A binder at this site had to satisfy two kinds of chemistry at once: the polar backbone of an exposed β-strand, and the mixture of nonpolar and charged side chains on that strand and the helices beside it. The target was a bacterial KANL3/Tex30 alpha/beta hydrolase-like domain-containing protein, possibly only one domain of it, and the binder was a nanobody (VHH). All structures and effects described here came from a structural model and, though plausible, were not verified by experiment.

Target sequence: MTSQAQAASPFPGVRGLVFLGFPLHPAGRPSDERGKHLFEVKIPMLFLQGTRDDLANQQLLKALCERIGGCAALKLFQDADHSFHVPARTGRKDAEVRVELLDALADWIHVAISGNRVQTG

Starting nanobody sequence: QVQLVESGGGLVQPGGSLRLSCAASGFTFSDYSMNWYRQVPGQGLEWVTSIATDGGTKYADSVKGRFTVSRDNPKSTVSLQMNSLKPEDTGVYYCMAQTLSYYANFHWGQGTQVTVSS

Predicted complex (target, then binder):
């Protein structure tokens, strides 16, 4: 999975959509038009997005997730671009960003999709 | 370390009221919007309400007019007043903190059971 929605659940026993770098608009042409269909989605959505992603103006993406509300969770990855690459000057490695991505996904799934695993005690 | 702890759940008759509370620690509470979700048997997780950092509120259609969310930043708490409760409000209620700042992130609470039954 990359930036496109997976309408069927990508996880066993769970329904949800994960966006790794949602392509909200073309580079240089900020717009939220591509996000309008997401208001019809009634299953959980997780947005994992780099702050340097040219395909998603950060303000527009945040506003979109705010308007969608509780079906959407957003985590931003500082200095990561659309491919989750970070500049060397940051001192971070792409592999570290990938670990952060997997951790964020696990945290979100743990509660939002599989409540029995976390909250029955 | 981040903690969100819900309380105030219980058994209540239809038409009754409950007040849920969520105590937060380990992060700058005023930077986070606060959300209530519920895990409804047979329907999965659904969003109930949100309260923004500036106090603005939003509600799911199913709870508008019956539920009121509020926050107390000095006490790092968010509350949910639930009135005119119905059997379909039964579920586990979760507090969720989300920031949309530079490092947008989210944290989940442990959940508290609400049962609306005759």
């Amino acid at each position: 999975m990359t930036s496109q929605a997976q309408a069927a659940s990508p996880f066993p026993g769970v329904r949800g959509l994960v966006f790794l770098g949602f392509p909200l608009h073309p580079a240089g042409r900020p717009s939220d038009e591509r996000g309008k269909h997401l208001f019809e989605v009634k299953i959980p959505m997780l947005f994992l997005q780099g702050t340097r992603d040219d395909l998603a103006n950060q303000q527009l993406l945040k506003a979109l997730c705010e308007r969608i509300g509780g079906c959407a969770a957003l985590k931003l990855f500082q200095d990561a671009d659309h491919s989750f690459h970070v500049p060397a000057r940051t001192g971070r490695k792409d592999a570290e960003v990938r670990v952060e991505l997997l951790d964020a996904l696990a945290d979100w799934i743990h509660v939002a999709i599989s409540g029995n695993r976390v909250q029955t005690g | 370390q981040v903690q969100l702890v819900e309380s105030g759940g219980g058994l209540v008759q239809p038409g009754g009221s409950l007040r849920l509370s969520c105590a937060a620690s380990g992060f700058t509470f005023s930077d986070y919007s606060m959300n209530w979700y519920r895990q409804v048997p047979g329907q999965g997780l659904e969003w109930v309400t949100s309260i923004a950092t500036d106090g603005g509120t939003k509600y799911a259609d199913s709870v508008k007019g019956r539920f009121t969310v509020s926050r107390d930043n000095p006490k790092s708490t968010v509350s949910l007043q639930m009135n005119s409760l119905k059997p379909e409000d039964t579920g586990v209620y979760y507090c969720m903190a989300q920031t949309l700042s530079y490092y947008a992130n989210f944290h989940w609470g442990q959940g508290t059971q609400v049962t609306v039954s005759s």

Residues were numbered sequentially along each chain, not by an antibody scheme. In the starting complex, the nanobody's CDR3 lay along the target strand spanning A72 to F77 and reached the helix bearing K62 and E66. Its framework met the target's G70 loop and the helix bearing V111 and A112. Every substitution was made in the nanobody, and each mutant was built on and compared with the best design so far.

The first mutant, A104M in CDR3, decreased predicted affinity. The alanine had rested against target L74, K75 and L76 and formed a main-chain hydrogen bond with L76. With methionine, the model could not place the nanobody reliably. A residue held so close to the strand probably had little room for a longer side chain.

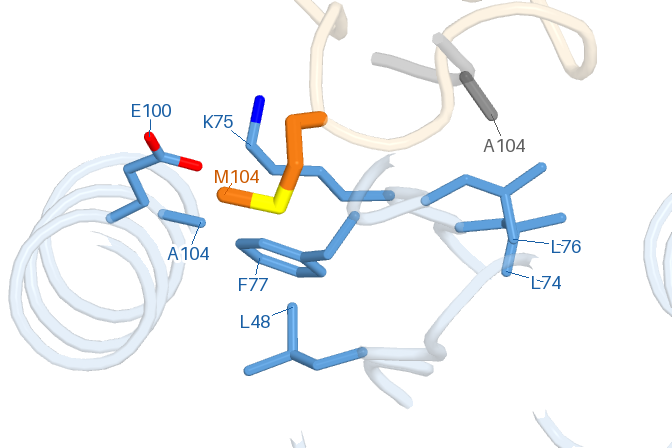
A104M overlaid on the earlier design's pose near target L74, K75 and L76, with the old side chain in gray, the new one in orange and target residues in blue. Throughout, dashed lines are the polar contacts of just the one model drawn; the text goes by what most predictions agree on, which may be fewer bonds.

The CDR3 pair L100M and F106M was computed to be unfavorable. Nanobody L100 had contacted target K62, E66 and L74, while F106 had covered target L46, A73 and W108. No dependable binding mode emerged for the mutant. Flexible methionines may have filled these surfaces less well, but the effect could not be assigned to either one.

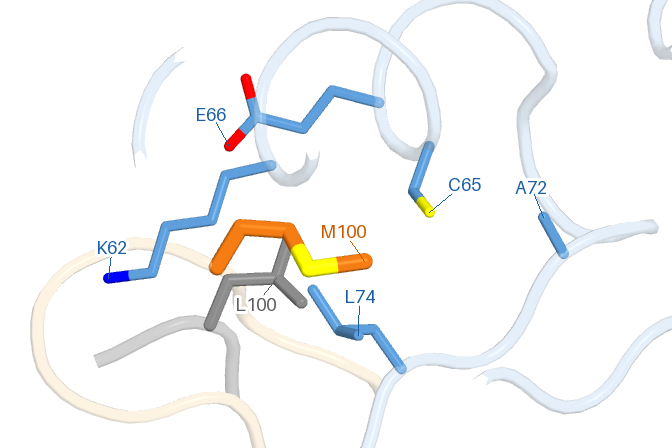
L100M with target K62, C65, E66, A72 and L74.

With A52Y in CDR2, predicted affinity increased. The alanine had made no consistent contact, and the tyrosine only grazed target G69 and G70. Elsewhere, nanobody W108 gained contact with the target's own W108. So marginal a contact at the substituted position did not readily explain the gain. A52Y was carried forward.

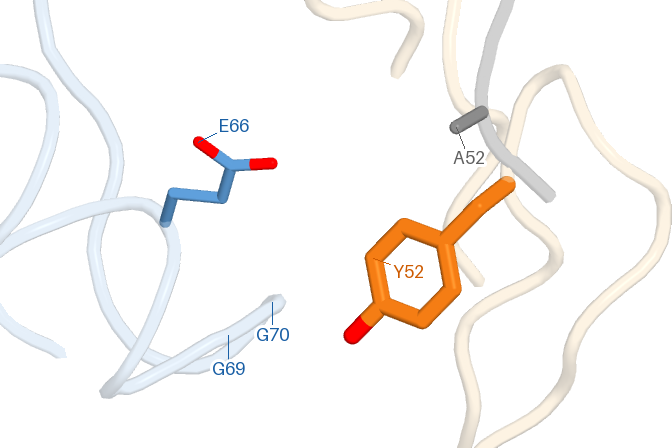
A52Y with target E66, G69 and G70.

L100F produced a large increase in predicted affinity. In the best design so far, the leucine had touched only target E66 and L74. Phenylalanine kept these contacts, extended to K62 and C65, and formed a hydrogen bond from its backbone to K62. The broad ring probably filled the space between helix and strand more completely, lying against the nonpolar stems of the charged side chains. L100F was retained.

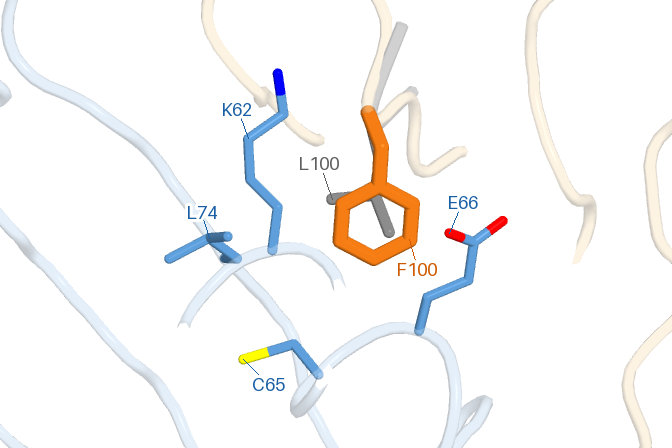
L100F with target K62, C65, E66 and L74.

Together, Y102G and Y103L in CDR3 were computed to be favorable. Position 102 bonded to target K62 through its backbone both before and after, so that bond did not need the ring. At 103, the tyrosine had contacted and hydrogen-bonded to target Q78; leucine gave up the bond but lay against both Q78 and L76. Added nonpolar contact or a more flexible loop could have helped, and the two were not separated. Both substitutions joined A52Y and L100F in the best design so far.

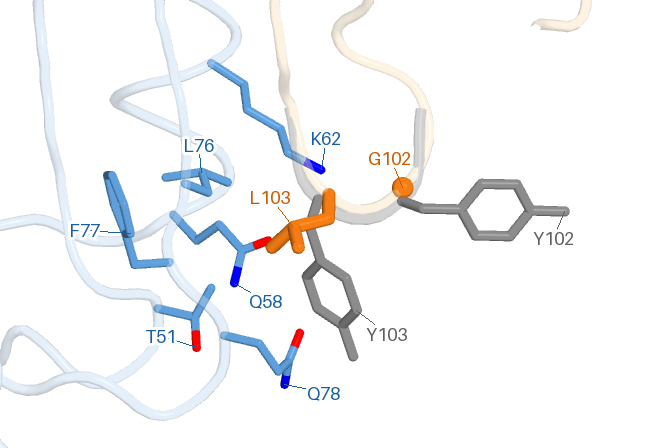
Y102G and Y103L with target K62, L76, F77 and Q78.

Predicted affinity decreased when Q98N was combined with the reversion F100L. The glutamine in CDR3 had touched target L74 and hydrogen-bonded to its backbone, whereas asparagine, one methylene shorter, made no lasting contact. Leucine at 100 preserved the backbone bond to K62 but lost side-chain packing with K62 and C65. The reversion was consistent with the earlier advantage of phenylalanine, leaving the cost of Q98N itself uncertain.

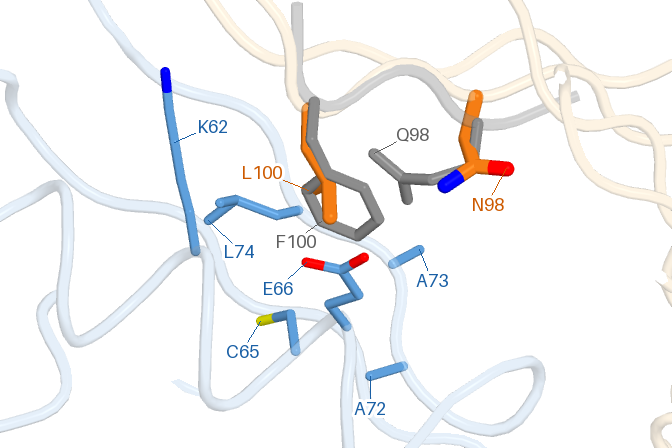
Q98N and F100L with target K62, C65, E66 and L74.

L103M left predicted affinity essentially unchanged. Methionine maintained the leucine's contacts with target L76 and Q78 and also reached T51 and F77. The wider footprint brought no clear benefit, perhaps because ordering a flexible side chain offset it. Leucine was kept.

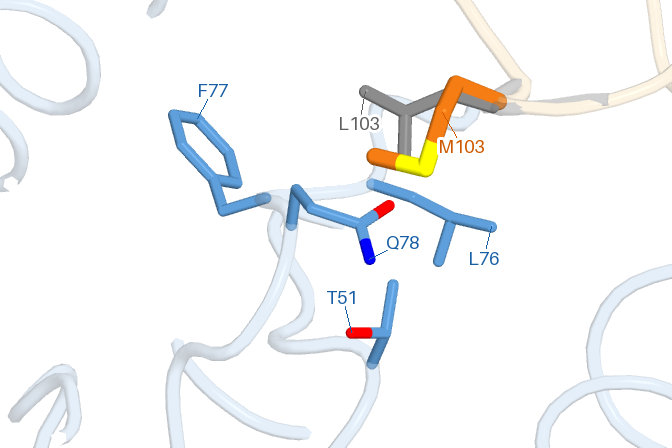
L103M with target T51, L76, F77 and Q78.

The mutant carrying M96I and L103R was computed to be strongly unfavorable. Nanobody M96, at the base of CDR3, had rested on target A73, and the shorter, branched isoleucine lost this contact. Arginine still lay against target L76 and Q78, but brought a charge beside a nonpolar side chain. Either substitution could have been responsible, and a new contact between framework Y37 and target G70 did not compensate.

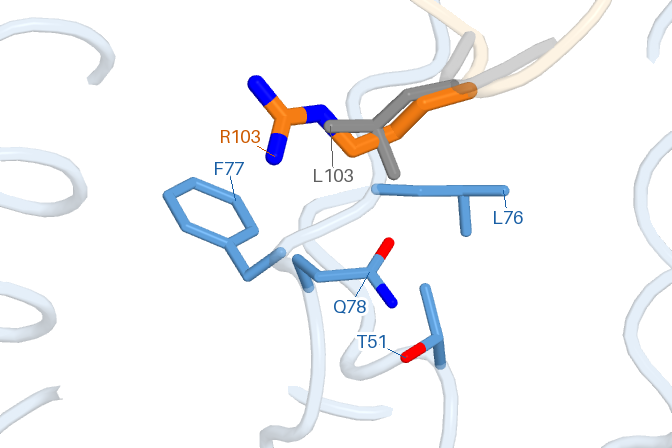
L103R with target T51, L76, F77 and Q78.

F100Y was computed to be roughly neutral. Tyrosine reproduced the phenylalanine's contacts with target K62, C65, E66 and L74 and added a hydrogen bond to the backbone of C65. Framework Y94 also gained contact and a hydrogen bond with target G115. The shared ring appeared to be what mattered, with the new bonds perhaps only repaying the loss of bonds to water. Phenylalanine remained in place.

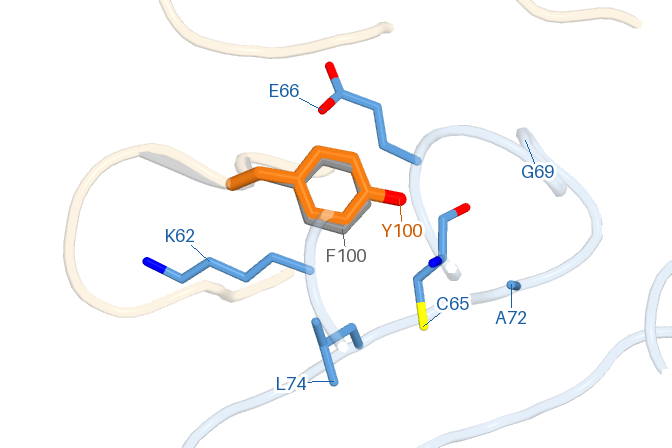
F100Y with target K62, C65, E66 and L74.

Combining L103G with F106D sharply decreased predicted affinity, and the model no longer settled on a trustworthy complex. Glycine removed the side chain that had met target L76 and Q78. Aspartate put a charge where the ring had covered target L46, A73, L74 and K75. Loss of nonpolar packing on the strand was a likely cause, although the share of each substitution was unknown.

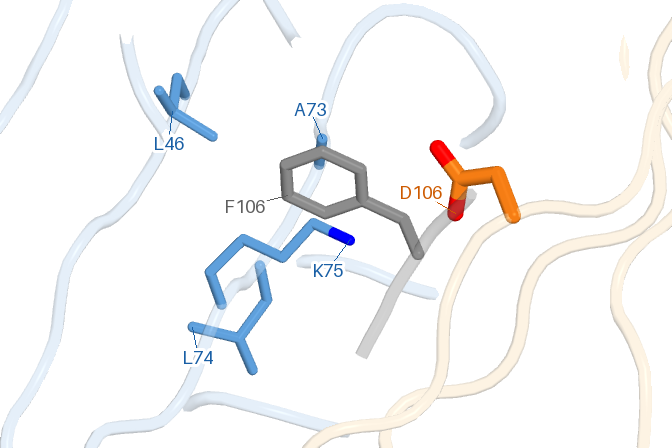
F106D with target L46, A73, L74 and K75.

For L103I, there was no appreciable change in predicted affinity. Isoleucine held on to target L76 but no longer touched Q78. Leucine, methionine and isoleucine all contacted L76 and performed alike, which suggested that this contact mattered more than the exact shape of the side chain. The substitution was not adopted.

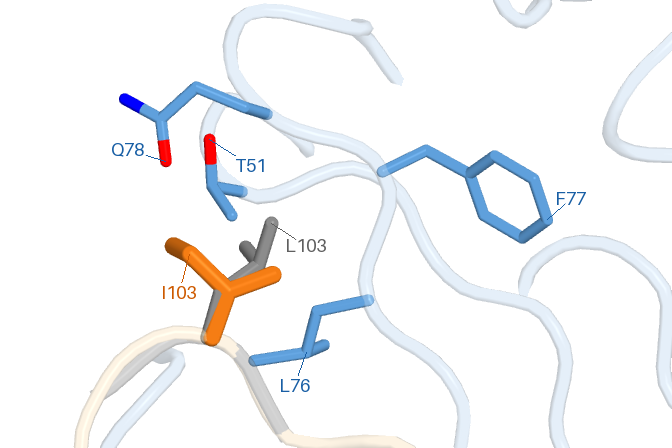
L103I with target T51, L76, F77 and Q78.

L103F with A104R was computed to be highly unfavorable. The contacts of L103 with target L76 and Q78, and of nanobody A104 with L74 and L76, gave way to an uncertain binding mode. As with methionine earlier, a long side chain at 104 may have prevented backbone pairing with L76, and arginine would also have brought a positive charge near target K75. A contribution from L103F could not be excluded.

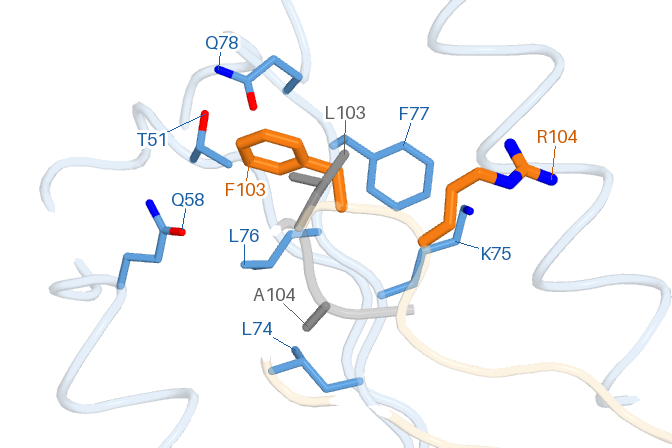
L103F and A104R overlaid on the earlier design's pose, with target L74, K75, L76 and Q78.

A large decrease in predicted affinity followed from Q98M together with F106D. The nanobody adopted a different pose, in which M98, lacking the amide that had bonded to the backbone of target L74, lay against Q58, K62 and L76. D106 left the patch around target L46 and A73 and formed a salt bridge with K62, close to the like charge of E66. These contacts belonged to a poorer arrangement, for which neither substitution could be singled out.

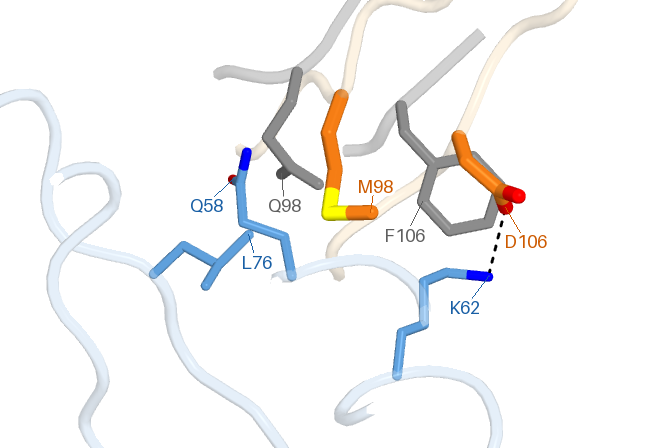
Q98M and F106D, with the old binder overlaid on the new pose, near target Q58, K62 and L76.

On its own, F106V made little difference to predicted affinity. Valine retained only the contact with target A73, giving up L46, L74 and K75, while framework Q39 gained a hydrogen bond to the backbone of target V111. An aromatic ring therefore seemed dispensable here, at least when a compact nonpolar residue replaced it. The best design so far kept F106.

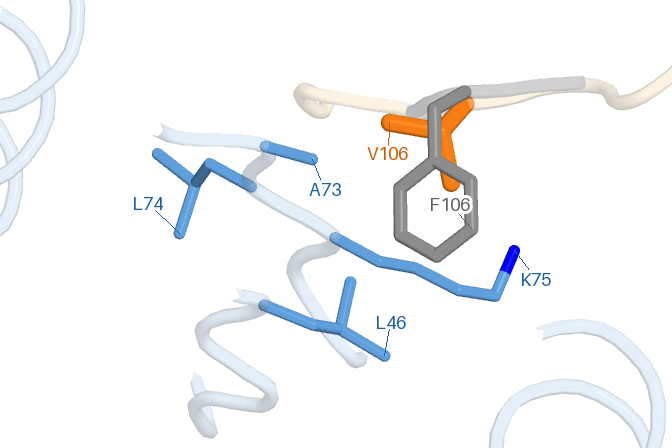
F106V with target L46, A73, L74 and K75.

Predicted affinity was about the same after Y52E. The tyrosine's glancing contact with target G69 and G70 disappeared, and glutamate found no stable partner. This argued against that contact as the source of the earlier gain over alanine, which remained unexplained. Tyrosine was retained.

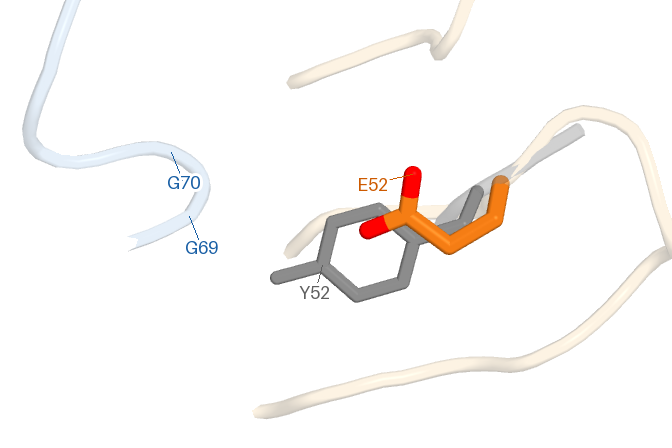
Y52E with target G69 and G70.

M96Y decreased predicted affinity substantially. Where methionine had rested on target A73, tyrosine merely brushed G70, A72 and A73. Framework Y37 gained contact with target G70, but nanobody L45 lost target P44 and nanobody F106 lost target L74. The rigid ring probably fitted poorly between the two proteins and disturbed neighboring contacts.

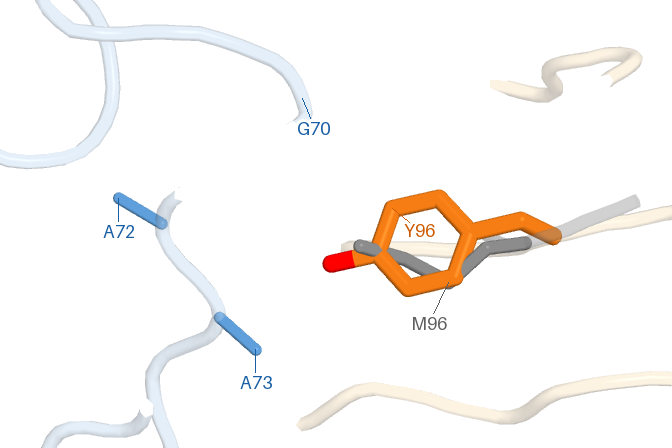
M96Y with target G70, A72 and A73.

F100D was computed to be strongly unfavorable. The ring's contacts with target K62, C65, E66 and L74 were replaced by no well-defined complex. Aspartate offered little nonpolar surface and would have placed a negative charge near E66, costs that the nearby K62 apparently could not offset.

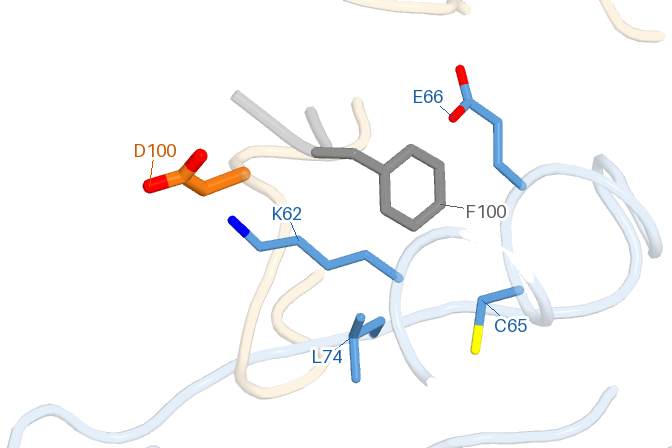
F100D overlaid on the earlier design's pose, with target K62, C65, E66 and L74.

The best design overall carried A52Y, L100F, Y102G and Y103L. Its predicted affinity was far higher than that of the starting nanobody, and its interface was modelled with confidence.

Final nanobody sequence: QVQLVESGGGLVQPGGSLRLSCAASGFTFSDYSMNWYRQVPGQGLEWVTSIYTDGGTKYADSVKGRFTVSRDNPKSTVSLQMNSLKPEDTGVYYCMAQTFSGLANFHWGQGTQVTVSS

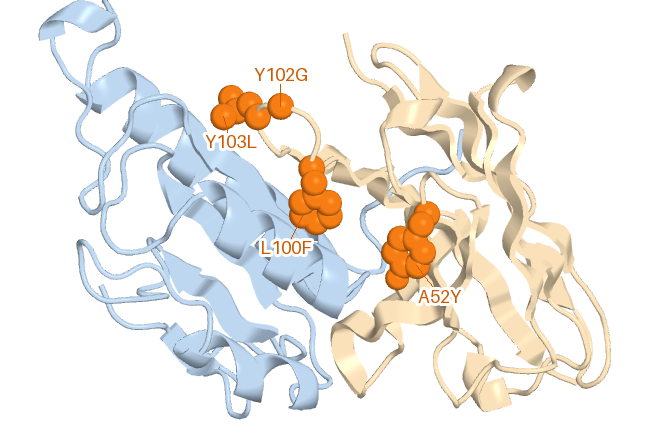
The final complex, with the target in pale blue, the nanobody in pale orange and side chains that differ from the start as orange spheres.

Overall, the predictions favored a CDR3 that lay close along the target strand. Nanobody A104 and N105 paired backbone to backbone with target L76 and L74, while Q98 bonded to the backbone of L74 and N105 to K75. Framework residues, left unvaried, completed the interface: Y37 and W47 at target G70, and L45, Y94 and W108 around target V111.

The clearest side-chain preference was for an aromatic ring, phenylalanine or tyrosine, at nanobody position 100, between target K62, C65, E66 and L74. The predictions also favored a small residue at 104, methionine at 96 over target A73, and an aliphatic residue at 103 against target L76. Position 106 accepted phenylalanine or valine, position 102 needed no side chain, and tyrosine or glutamate served equally at 52. Glutamine appeared preferable at 98, although it was replaced only in double mutants.

The substitutions to avoid were bulk at 104, a ring at 96 and aspartate at 100. Charges at 103 and 106 were also suspect, though seen only alongside other substitutions. Extra hydrogen bonds or a wider footprint did not by themselves raise predicted affinity; the model favored well-fitted nonpolar side chains that left the backbone pairing intact.